Mutations in an antibody Fv against a Comamonas thiooxydans fimbrial protein

The target was a fimbrial protein from Comamonas thiooxydans, possibly a single domain of it. The binder was an antibody Fv of 220 residues. All structures and outcomes below are unverified predictions from a structural model, not measurements.

Target sequence: MPTCKLNTPLVPVSLDSISASDLMDNGKGPWKDFSLSLACAGGDIGTSTRMFVVFSDAQNPANRSTTLSLSEDSVAKNVGIEIQRENEELVSFGPESGEVNQWMVGEFGNEPVNIKLKARYTWTSLVQEPTPGSANADATFVISYK

Starting Fv: VH: DVQLQESGPSLVKPSQTLSLTCSVTGDSYSNLDISWIRKFPGNRLEYMGYVESSGKTYYNPSLKSRISITRDTSKNQYYLDLNSVTTEDTATYYCANWSLRYWGQGTLVTVSA VL: DIVLTQSPATLSVTPGNSVSLSCRASQSLSRKVHWYQQKSHESPRLLIKFLNTLHSGIPSRFSGSGSGTDFTLSINSVETEDFGMYFCQQSEQLPLTFGGGTKLEIK

Backbone model:
Amino acid sequence: MPTCKLNTPLVPVSLDSISASDLMDNGKGPWKDFSLSLACAGGDIGTSTRMFVVFSDAQNPANRSTTLSLSEDSVAKNVGIEIQRENEELVSFGPESGEVNQWMVGEFGNEPVNIKLKARYTWTSLVQEPTPGSANADATFVISYK
Amino acid sequence: DVQLQESGPSLVKPSQTLSLTCSVTGDSYSNLDISWIRKFPGNRLEYMGYVESSGKTYYNPSLKSRISITRDTSKNQYYLDLNSVTTEDTATYYCANWSLRYWGQGTLVTVSA
Amino acid sequence: DIVLTQSPATLSVTPGNSVSLSCRASQSLSRKVHWYQQKSHESPRLLIKFLNTLHSGIPSRFSGSGSGTDFTLSINSVETEDFGMYFCQQSEQLPLTFGGGTKLEIK
């Protein structure tokens, strides 16, 4: 059965800066493309398996929403981050164990896998202003196979 | 940048369901949070509710269980359903983004026998 | 719901003169008061956000002020393009609510 690992231990994503005023006007920041590049091996020739991925909020592991929490050292308030899958659905965060909020990426064998994603800032409360400052976040992900 | 446009019937009979579509175009800000607002004769504006990019909704309590706001992410379209309409639901209906910055041009819906 | 009451309902002015439009809230608000303009057959257009912040592209002859329950939109030296409806709106709590509007018309 093939397995995959990330080509780098970390995938940094740099979102374009947006002012609090522009975020309030638009509700969202612009999308920024990124991807997870995985090297896969250990499968028999001509076989494939199904890959599933779940993202977990590193700052708030209980988070099951579509809004990634900002890191503890971030200054901005009432701002979060959304991640979108290639099918245009938002990632819902889940636990690192179990199957809650995982999604099927596709089938794979020994060939590389590239999971295409997008990220953006989001205003989180229509009745509370976003405040300016650094807005950084961390997510972990777990790959599982079936 | 972002453009919104309402579509649907201009005439609905009492007791029927009013159904409208908001079509959204624009590239950098796809999958938005969308609000519906209506303007009555006499220029009174009423905020009806929203659907978030997550699918989560808010409805104005004044509309109680008559309102449903839904979306189809693949079509970048958002839908308003208002059940059991009366002549008092005659208004111009607008879709807008969550913060009410970008508005559609509005569509007049008349409720009449 | 927070009720916003605008006065006067209609305001007639000669271009070049200055005017003030009133918005009174049924309860005290913070700076989450916004002002919109709507001309005939057009959609509402944001003028002032968060009490006194001019929205991008809006002429500096528009300004907002107020506190507590009393808020004002001021237009210094009204131009012919300024005639139309004006609405205040609050985002202090859901549901969002609008004032009843003031019609600004040529005298």
């Amino acid at each position: 059965m093939p397995t995959c690992k990330l080509n780098t231990p970390l995938v940094p994503v740099s979102l374009d800066s947006i002012s609090a005023s522009d975020l309030m006007d638009n509700g969202k920041g612009p999308w920024k493309d990124f991807s997870l590049s995985l090297a896969c091996a250990g499968g028999d020739i001509g076989t494939s398996t199904r890959m599933f991925v779940v993202f977990s909020d590193a700052q708030n592991p209980a988070n099951r929403s579509t809004t990634l929490s900002l890191s503890e050292d971030s200054v901005a308030k009432n701002v979060g981050i959304e991640i979108q899958r290639e099918n245009e659905e938002l990632v819902s965060f889940g636990p690192e164990s179990g199957e809650v909020n995982q999604w099927m990426v596709g089938e794979f064998g020994n060939e590389p896998v590239n999971i295409k994603l997008k990220a953006r800032y989001t205003w989180t409360s229509l009745v509370q202003e976003p405040t300016p400052g650094s807005a950084n976040a961390d997510a972990t992900f777990v790959i599982s196979y079936k | 940048d972002v453009q919104l446009q309402e579509s649907g019937p201009s005439l609905v009979k009492p007791s029927q369901t009013l159904s409208l579509t908001c079509s959204v175009t624009g590239d950098s800000y796809s999958n938005l949070d969308i609000s519906w607002i209506r303007k009555f004769p006499g220029n009174r504006l009423e905020y009806m509710g929203y659907v978030e990019s997550s699918g989560k909704t808010y409805y104005n309590p004044s509309l109680k269980s008559r309102i449903s706001i839904t979306r189809d992410t693949s079509k970048n379209q958002y839908y308003l359903d208002l059940n059991s309409v009366t002549t008092e639901d005659t208004a111009t209906y607008y879709c807008a983004n969550w913060s009410l910055r970008y508005w559609g041009q509005g569509t007049l819906v008349t409720v009449s026998a | 719901d927070i009720v916003l009451t605008q006065s006067p309902a209609t305001l007639s002015v000669t271009p070049g003169n200055s005017v003030s439009l009133s918005c009174r809230a049924s309860q005290s608000l913070s700076r989450k008061v916004h002002w919109y303009q709507q001309k005939s057959h057009e959609s509402p257009r944001l003028l002032i956000k968060f009490l006194n912040t001019l929205h991008s592209g809006i002429p500096s002859r528009f300004s907002g002020s107020g506190s507590g329950t009393d808020f004002t939109l001021s237009i210094n030296s009204v131009e012919t393009e300024d005639f139309g409806m004006y609405f205040c709106q609050q985002s202090e709590q859901l549901p969002l609510t609008f004032g009843g509007g003031t019609k600004l018309e040529i005298k």

Binder residues carry the prefix H: for the heavy chain or L: for the light chain, and are numbered sequentially along each chain rather than by an antibody scheme. Residues without a prefix belong to the target.

The site took in a helical stretch around Met24, Asp25 and Asn26, the nearby Lys28 and Trp31, the strand residues Glu82, Gln84, Arg120 and Trp123, and loops around Glu88 and Leu126. Each design was made from the best one so far, called the baseline, and compared with it.

Design 1. The mutation H:Trp98 to Lys, in CDR-H3, was predicted to stabilize the complex. The tryptophan had rested against Trp123, Ser125 and Leu126, whereas the lysine kept only Leu126. Elsewhere, H:Ser30 gained a hydrogen bond to Gln84, and H:Asn31 bonded to the Glu88 backbone and met Leu90, while contacts from H:Tyr29 to Pro30 and H:Ser54 to Thr66 lapsed. A slim, flexible side chain may have let CDR-H1 settle more favorably than the rigid indole did. This became the baseline.

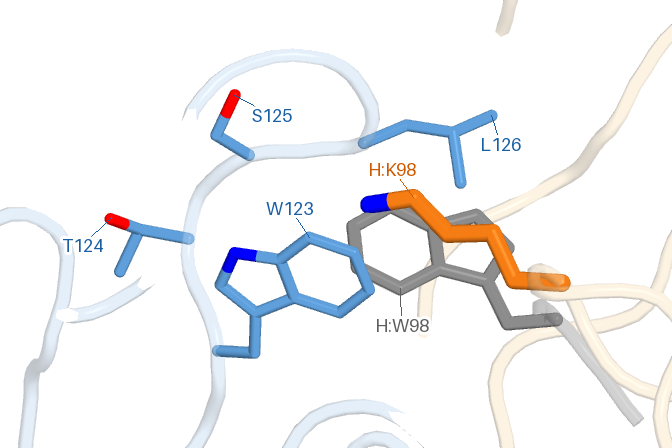
H:Trp98 to Lys beside Trp123, Ser125 and Leu126, with the old side chain in gray, the new one in orange and the target residues in blue. In every panel, a dashed line is a polar contact in that particular model; the description keeps to bonds found in a majority of the models.

Design 2. Relative to the baseline, H:Asn31 to Glu, H:Ser53 to Gln and H:Lys98 to Tyr together seemed to strongly disfavor complex formation. H:Glu31, in CDR-H1, bonded to Trp31 but gave up the asparagine's contacts with Gln84, Glu88 and Leu90, and put a negative charge near Glu88. H:Gln53, in CDR-H2, exchanged hydrogen bonds to Lys28 and Glu82 for bonds to Arg120 and the Glu88 backbone. H:Tyr98 stayed against Leu126 and bonded to its backbone. Repulsion and a disrupted polar network were plausible causes, though no single mutation could be blamed. The baseline was kept.

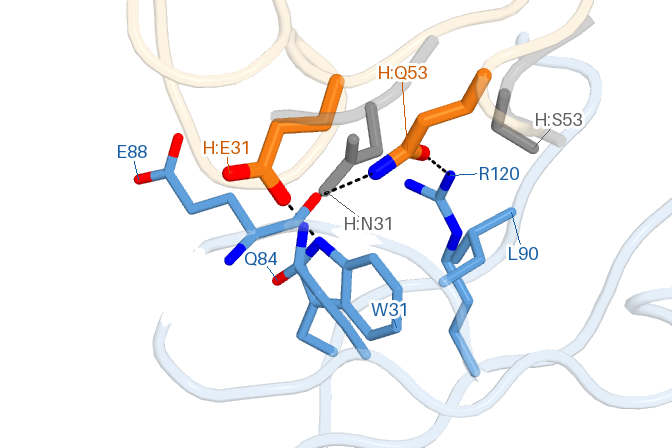
H:Asn31 to Glu and H:Ser53 to Gln near Trp31, Gln84, Glu88, Leu90 and Arg120, with the old binder laid onto the new pose.

Design 3. With H:Ser30 to Thr, in CDR-H1, binding was expected to stay about level with the baseline. Both residues hydrogen bonded to Gln84, lay against Glu88 and reached Arg120 through their backbone. Threonine retained the hydroxyl, and its extra methyl apparently added little. The mutation was not carried into the next design.

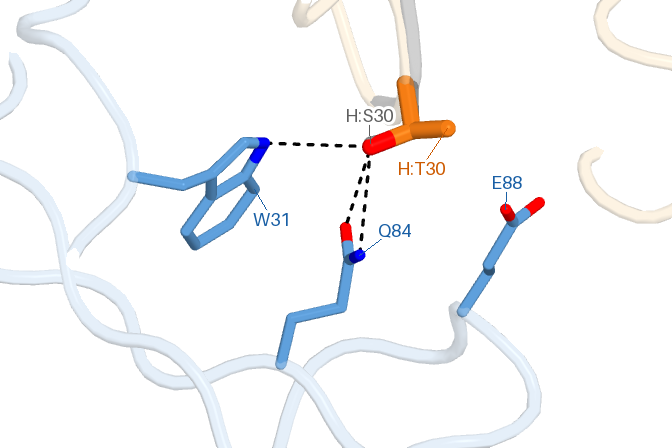
H:Ser30 to Thr near Trp31, Gln84 and Glu88.

Design 4. L:Ser91 to Thr, in CDR-L3, yielded a binder predicted to be roughly equivalent to the baseline. Like the serine, the threonine only grazed Leu126 and Val127, although L:Lys32 gained a contact with Glu129. So small a change at the margin of the interface probably had little to act on. The baseline stood.

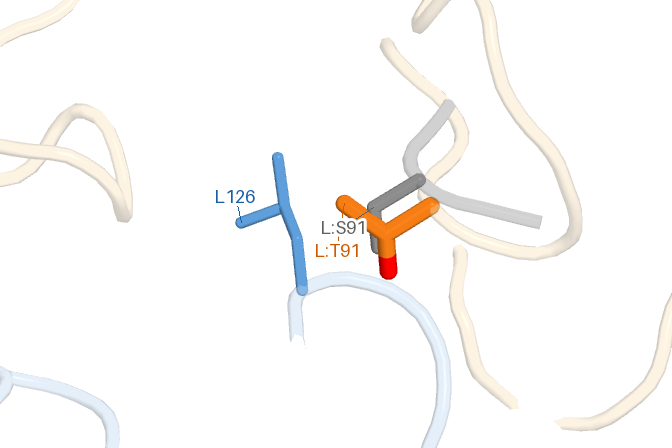
L:Ser91 to Thr near Leu126.

Design 5. Predicted affinity for the L:Ser91 to Met variant stayed about the same. The longer, nonpolar side chain reached Trp123 as well as Leu126 and Val127, but only brushed them, and H:Tyr102 lost its hydrogen bond to Asn26. Added length without close packing seemed to bring no benefit, and the serine was retained.

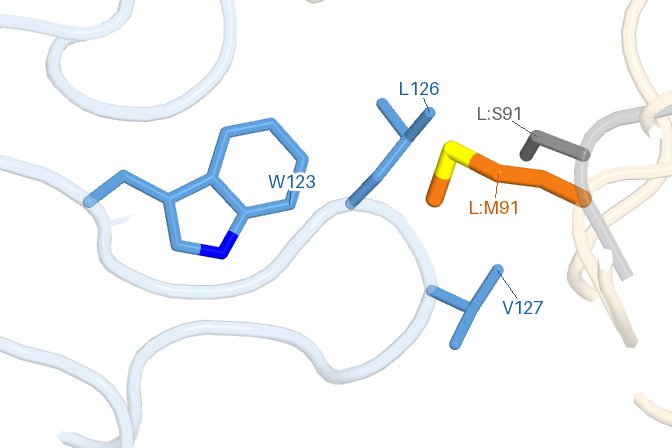
L:Ser91 to Met near Trp123, Leu126 and Val127.

Design 6. H:Asn97 to Asp, in CDR-H3, was predicted to destabilize the complex severely. The asparagine had hydrogen bonded to the backbone of Asp25. The variant could not be placed reliably on the target, so its contacts were unknown. Aspartate has nearly the same shape, but it cannot donate a hydrogen bond to a backbone carbonyl and would bring a negative charge toward Asp25. Either could account for the result. The mutation was dropped.

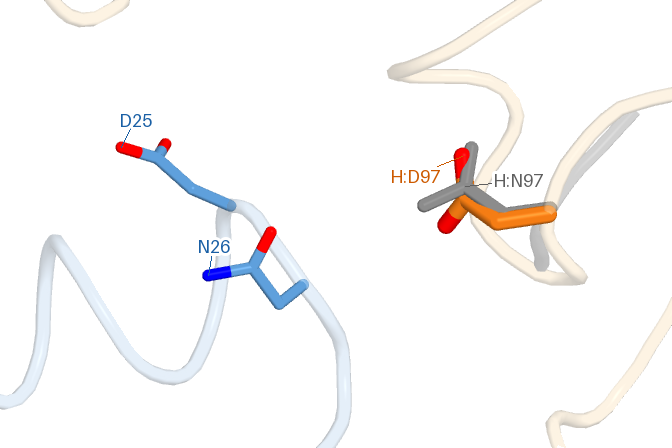
H:Asn97 to Asp with Asp25 and Asn26.

Design 7. Against the baseline, H:Arg101 to His, also in CDR-H3, appeared to disfavor complex formation. The arginine had lain along Asp25 and formed a salt bridge with it. Histidine contacted Met24 and Asp25 and hydrogen bonded to both, but the salt bridge was gone. The CDR-H1 contacts with Gln84, Glu88 and Leu90 gained in design 1 also disappeared. A shorter, mostly neutral side chain was probably a poorer partner for the carboxylate, and the arginine stayed.

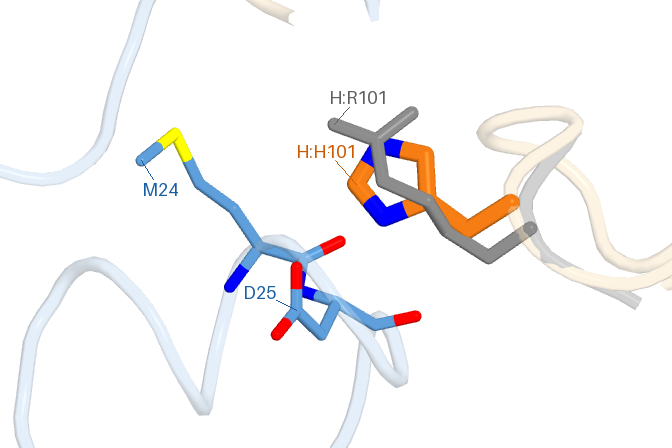
H:Arg101 to His beside Met24 and Asp25.

Design 8. With H:Ser53 to Arg, binding was expected to fall far below the baseline. The serine had hydrogen bonded to both Lys28 and Glu82, which suits a hydroxyl able to accept and donate. Arginine lost both and lay against Leu90 instead. New contacts from H:Ser54 to Thr66 and H:Thr73 to Glu89 came with loss of the CDR-H1 contacts gained in design 1. The long side chain probably did not fit where the serine had sat. It was not kept.

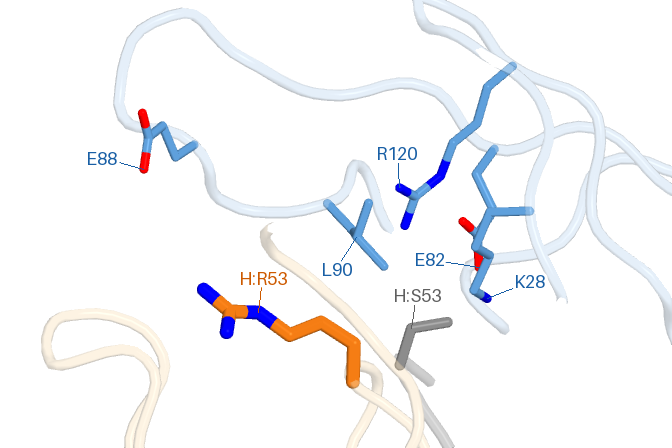
H:Ser53 to Arg among Lys28, Glu82, Glu88, Leu90 and Arg120.

Design 9. H:Ser53 to Tyr yielded a binder predicted to be looser than the baseline. The tyrosine also left Lys28 and Glu82, meeting Leu90 and bonding to the Glu88 backbone. H:Asn31 lost those same partners and bonded to Trp31, while H:Ser30 lost Gln84. A hydroxyl at the end of a ring seemed unable to replace one close to the backbone, and the ring may have displaced CDR-H1. The baseline was unchanged.

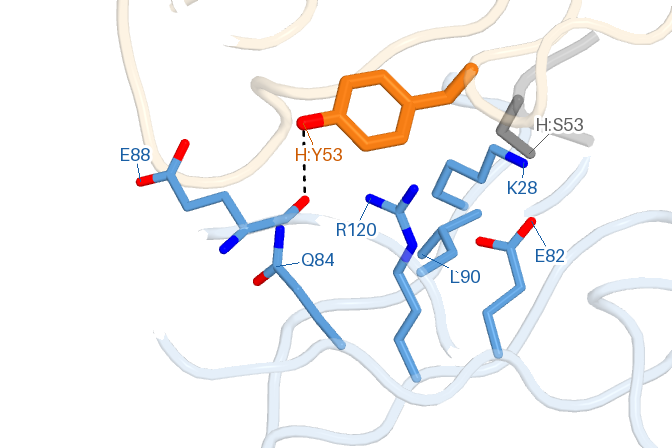
H:Ser53 to Tyr among Lys28, Glu82, Gln84, Glu88, Leu90 and Arg120.

Design 10. Predicted affinity for the H:Tyr50 to Pro variant, altered in CDR-H2, went up. Proline touched Leu126 as the tyrosine had. H:Glu52 and H:Tyr58 now also closed against that leucine, while L:Leu96 lost it, and H:Lys98 gained a hydrogen bond to the Trp123 backbone. Removing the large ring may have let Leu126 nestle further into the heavy chain. This became the baseline, with H:Lys98 retained.

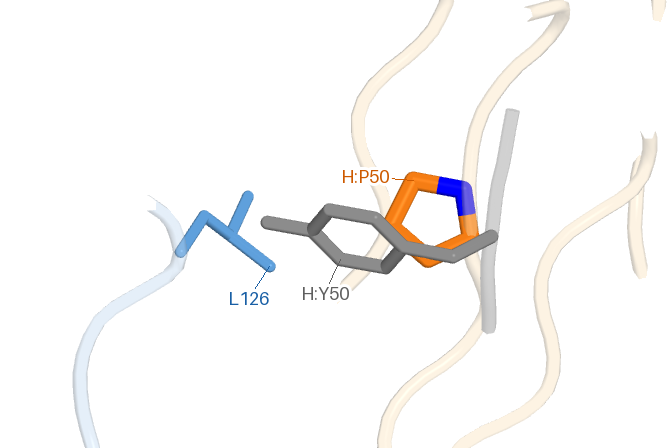
H:Tyr50 to Pro beside Leu126.

Design 11. The combination of H:Ser30 to Asp, H:Tyr58 to Ser and L:Leu94 to Val was predicted to destabilize the complex. H:Asp30 kept the bonds to Gln84 and Arg120 and added one to Trp31, but placed its charge near Glu88. H:Ser58 no longer reached Leu126, and L:Val94, in CDR-L3, held Leu126 but lost Val127. H:Pro50 and H:Glu52 also left Leu126, though L:Leu96 returned to it. Charge repulsion and thinner nonpolar cover could both have contributed. None of the mutations was kept.

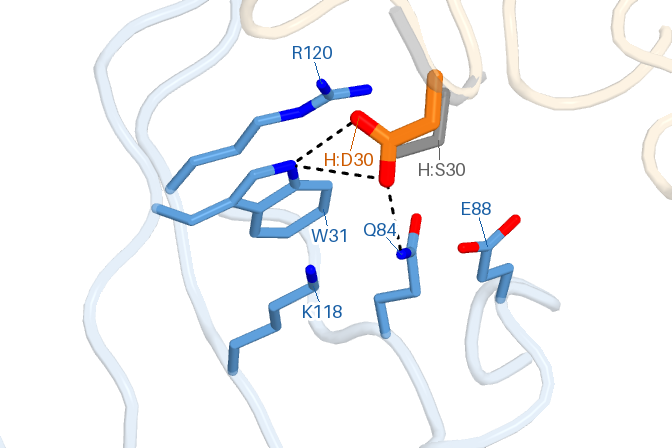
H:Ser30 to Asp near Trp31, Gln84, Glu88 and Arg120.

Design 12. Compared with the baseline, H:Leu32 to Ala, H:Ser53 to Glu and H:Tyr102 to Phe seemed to disfavor complex formation heavily. H:Ala32, like the leucine, scarcely met Lys28. H:Glu53 lost the bonds to Lys28 and Glu82, touched Leu90 and set its charge near Glu82. H:Phe102, in CDR-H3, lacked the hydroxyl that had bonded to Asn26. H:Asn31 also lost Gln84, and H:Tyr58 lost Leu126. The result agreed with the other replacements of H:Ser53, but that mutation was not isolated here. The baseline held.

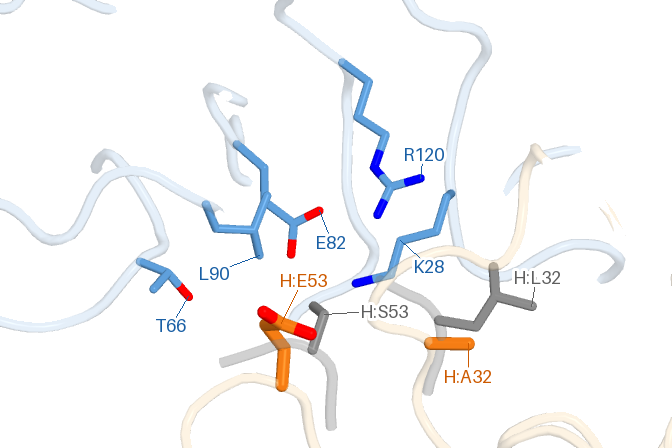
H:Ser53 to Glu and H:Leu32 to Ala near Lys28, Glu82, Leu90 and Arg120.

Design 13. With H:Ser30 to His, H:Tyr102 to Arg and L:Phe50 to Arg, binding was expected to remain about level. H:His30 bonded to Glu88 in place of Gln84 and kept the backbone bond to Arg120. H:Arg102 preserved the hydrogen bond to Asn26. L:Arg50, in CDR-L2, gave up the phenylalanine's contact with Met24 but formed a salt bridge with Glu129. Each may have been an even trade, or gains and losses may have cancelled. These mutations were not adopted.

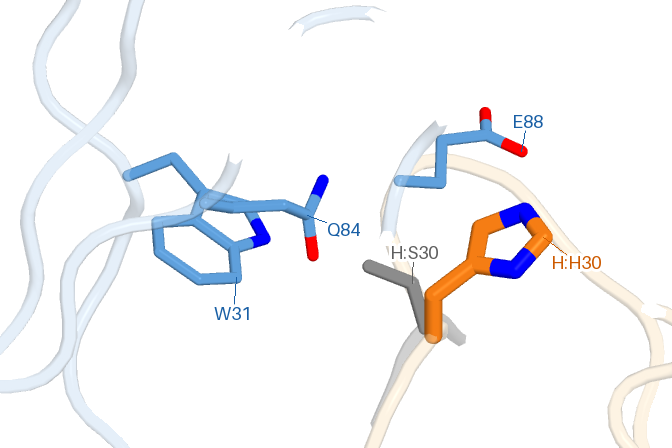
H:Ser30 to His near Trp31, Gln84 and Glu88.

Design 14. H:Tyr58 to Arg, H:Arg101 to Gly and H:Tyr102 to Ser yielded a binder predicted to be much looser. None of the new residues kept a stable contact, so their links to Leu126, Asp25 and Asn26, respectively, were gone. The Fv shifted on the target: H:Ser28 and H:Tyr29 gained contacts from Gly29 to Trp31, while the CDR-H1 contacts gained in design 1 were lost. Removing several supports at once probably let the pose slip. The design was set aside.

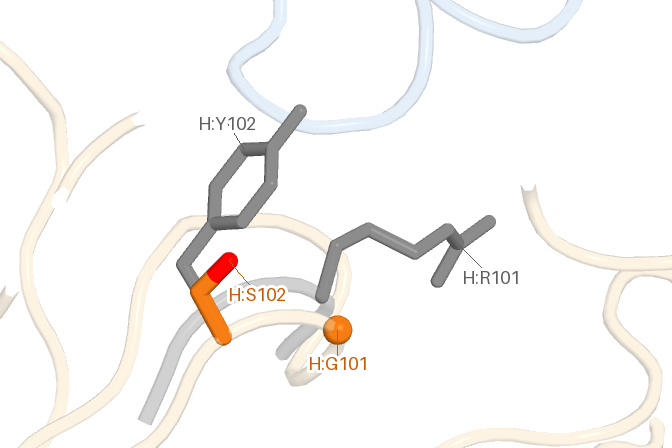
H:Arg101 to Gly and H:Tyr102 to Ser, with the old binder laid onto the new pose and no target residue close enough to be drawn.

Design 15. Predicted affinity for the variant with H:Ser28 to Gly, H:Ser30 to Thr and H:Glu52 to Leu went up. H:Ser28 had made no lasting contact, whereas the glycine bonded to Trp31 through its backbone, perhaps helped by greater flexibility. H:Thr30 kept the bonds to Gln84 and Arg120 and lay against Glu88. H:Leu52 gave Leu126 a nonpolar neighbor in place of a charged one, although H:Pro50 lost contact with it. The threonine alone had been neutral on an earlier baseline, which pointed toward the other mutations without separating them. All three entered the baseline.

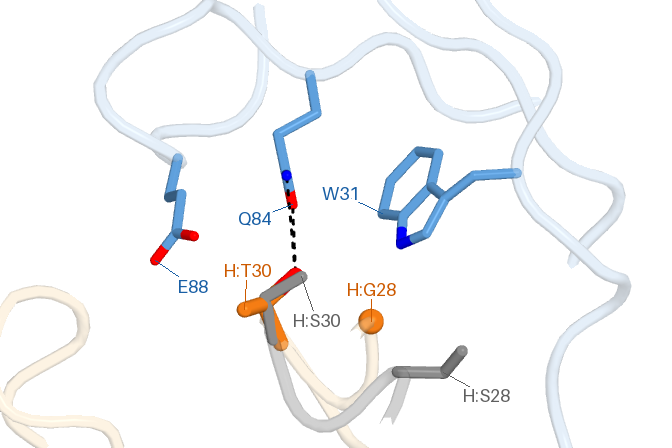
H:Ser30 to Thr and H:Ser28 to Gly near Trp31, Gln84 and Glu88.

Design 16. L:Ser91 to His was predicted to leave the stability of the complex essentially unchanged. The serine had only skimmed Val127, while the histidine pressed against it and hydrogen bonded to the Leu126 backbone. The contacts did not explain why this brought no gain. The mutation was not kept.

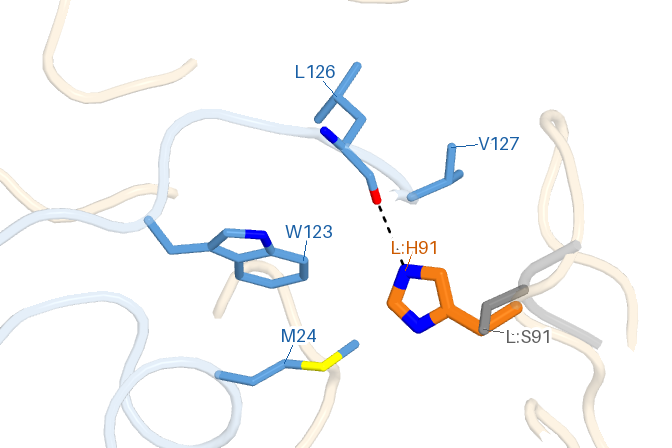
L:Ser91 to His near Met24, Trp123, Leu126 and Val127.

The best design overall was design 15, which carried H:Ser28 to Gly, H:Ser30 to Thr, H:Tyr50 to Pro, H:Glu52 to Leu and H:Trp98 to Lys, with the light chain unaltered. It was predicted to bind far better than the starting Fv, and its interface was modelled with confidence.

Final Fv: VH: DVQLQESGPSLVKPSQTLSLTCSVTGDGYTNLDISWIRKFPGNRLEYMGPVLSSGKTYYNPSLKSRISITRDTSKNQYYLDLNSVTTEDTATYYCANKSLRYWGQGTLVTVSA VL: DIVLTQSPATLSVTPGNSVSLSCRASQSLSRKVHWYQQKSHESPRLLIKFLNTLHSGIPSRFSGSGSGTDFTLSINSVETEDFGMYFCQQSEQLPLTFGGGTKLEIK

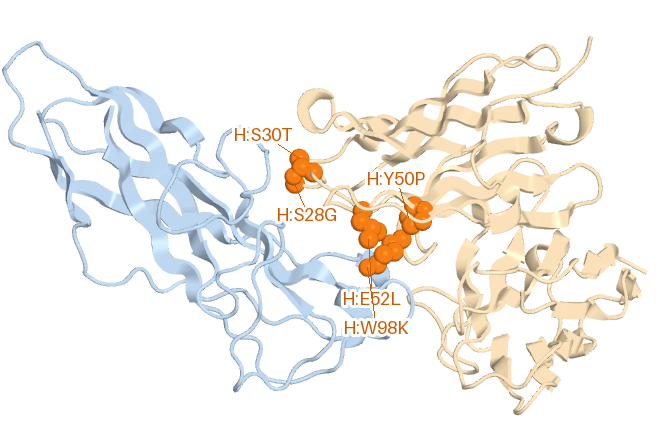
The whole final complex, with the target in pale blue, the binder in pale orange and the side chains that differ from the start as orange spheres.

The predictions favored hydrogen bond donors and positive charge around Asp25. H:Asn97 bonded to its backbone and H:Ser99 to the backbone of both Met24 and Asp25, while H:Arg101 and the framework residue L:Lys49 formed salt bridges with it. Aspartate at H:97 and histidine at H:101 were each disfavored on their own.

On the polar face, the predictions favored small, neutral side chains: serine at H:53 for Lys28 and Glu82, and serine or threonine at H:30 with asparagine at H:31 for Gln84, Glu88 and Arg120. H:Asp33 paired with Lys28, and H:Gly28 reached Trp31. Every design that enlarged H:Ser53 or put an acid beside Glu88 fared worse, although the acids were tried only alongside other mutations.

Around Leu126 and Val127, the predictions favored nonpolar cover from H:Leu52, H:Tyr58 and L:Leu94, with proline preferred to tyrosine at H:50 and lysine to tryptophan at H:98. L:Arg31 and L:Phe50 met Glu129 at the edge of this patch, and L:91 tolerated several side chains without benefit. The things to avoid, on these predictions, were bulk at H:53, large rings at H:50 and H:98, negative charge beside the target's acids, and loss of the partners of Asp25.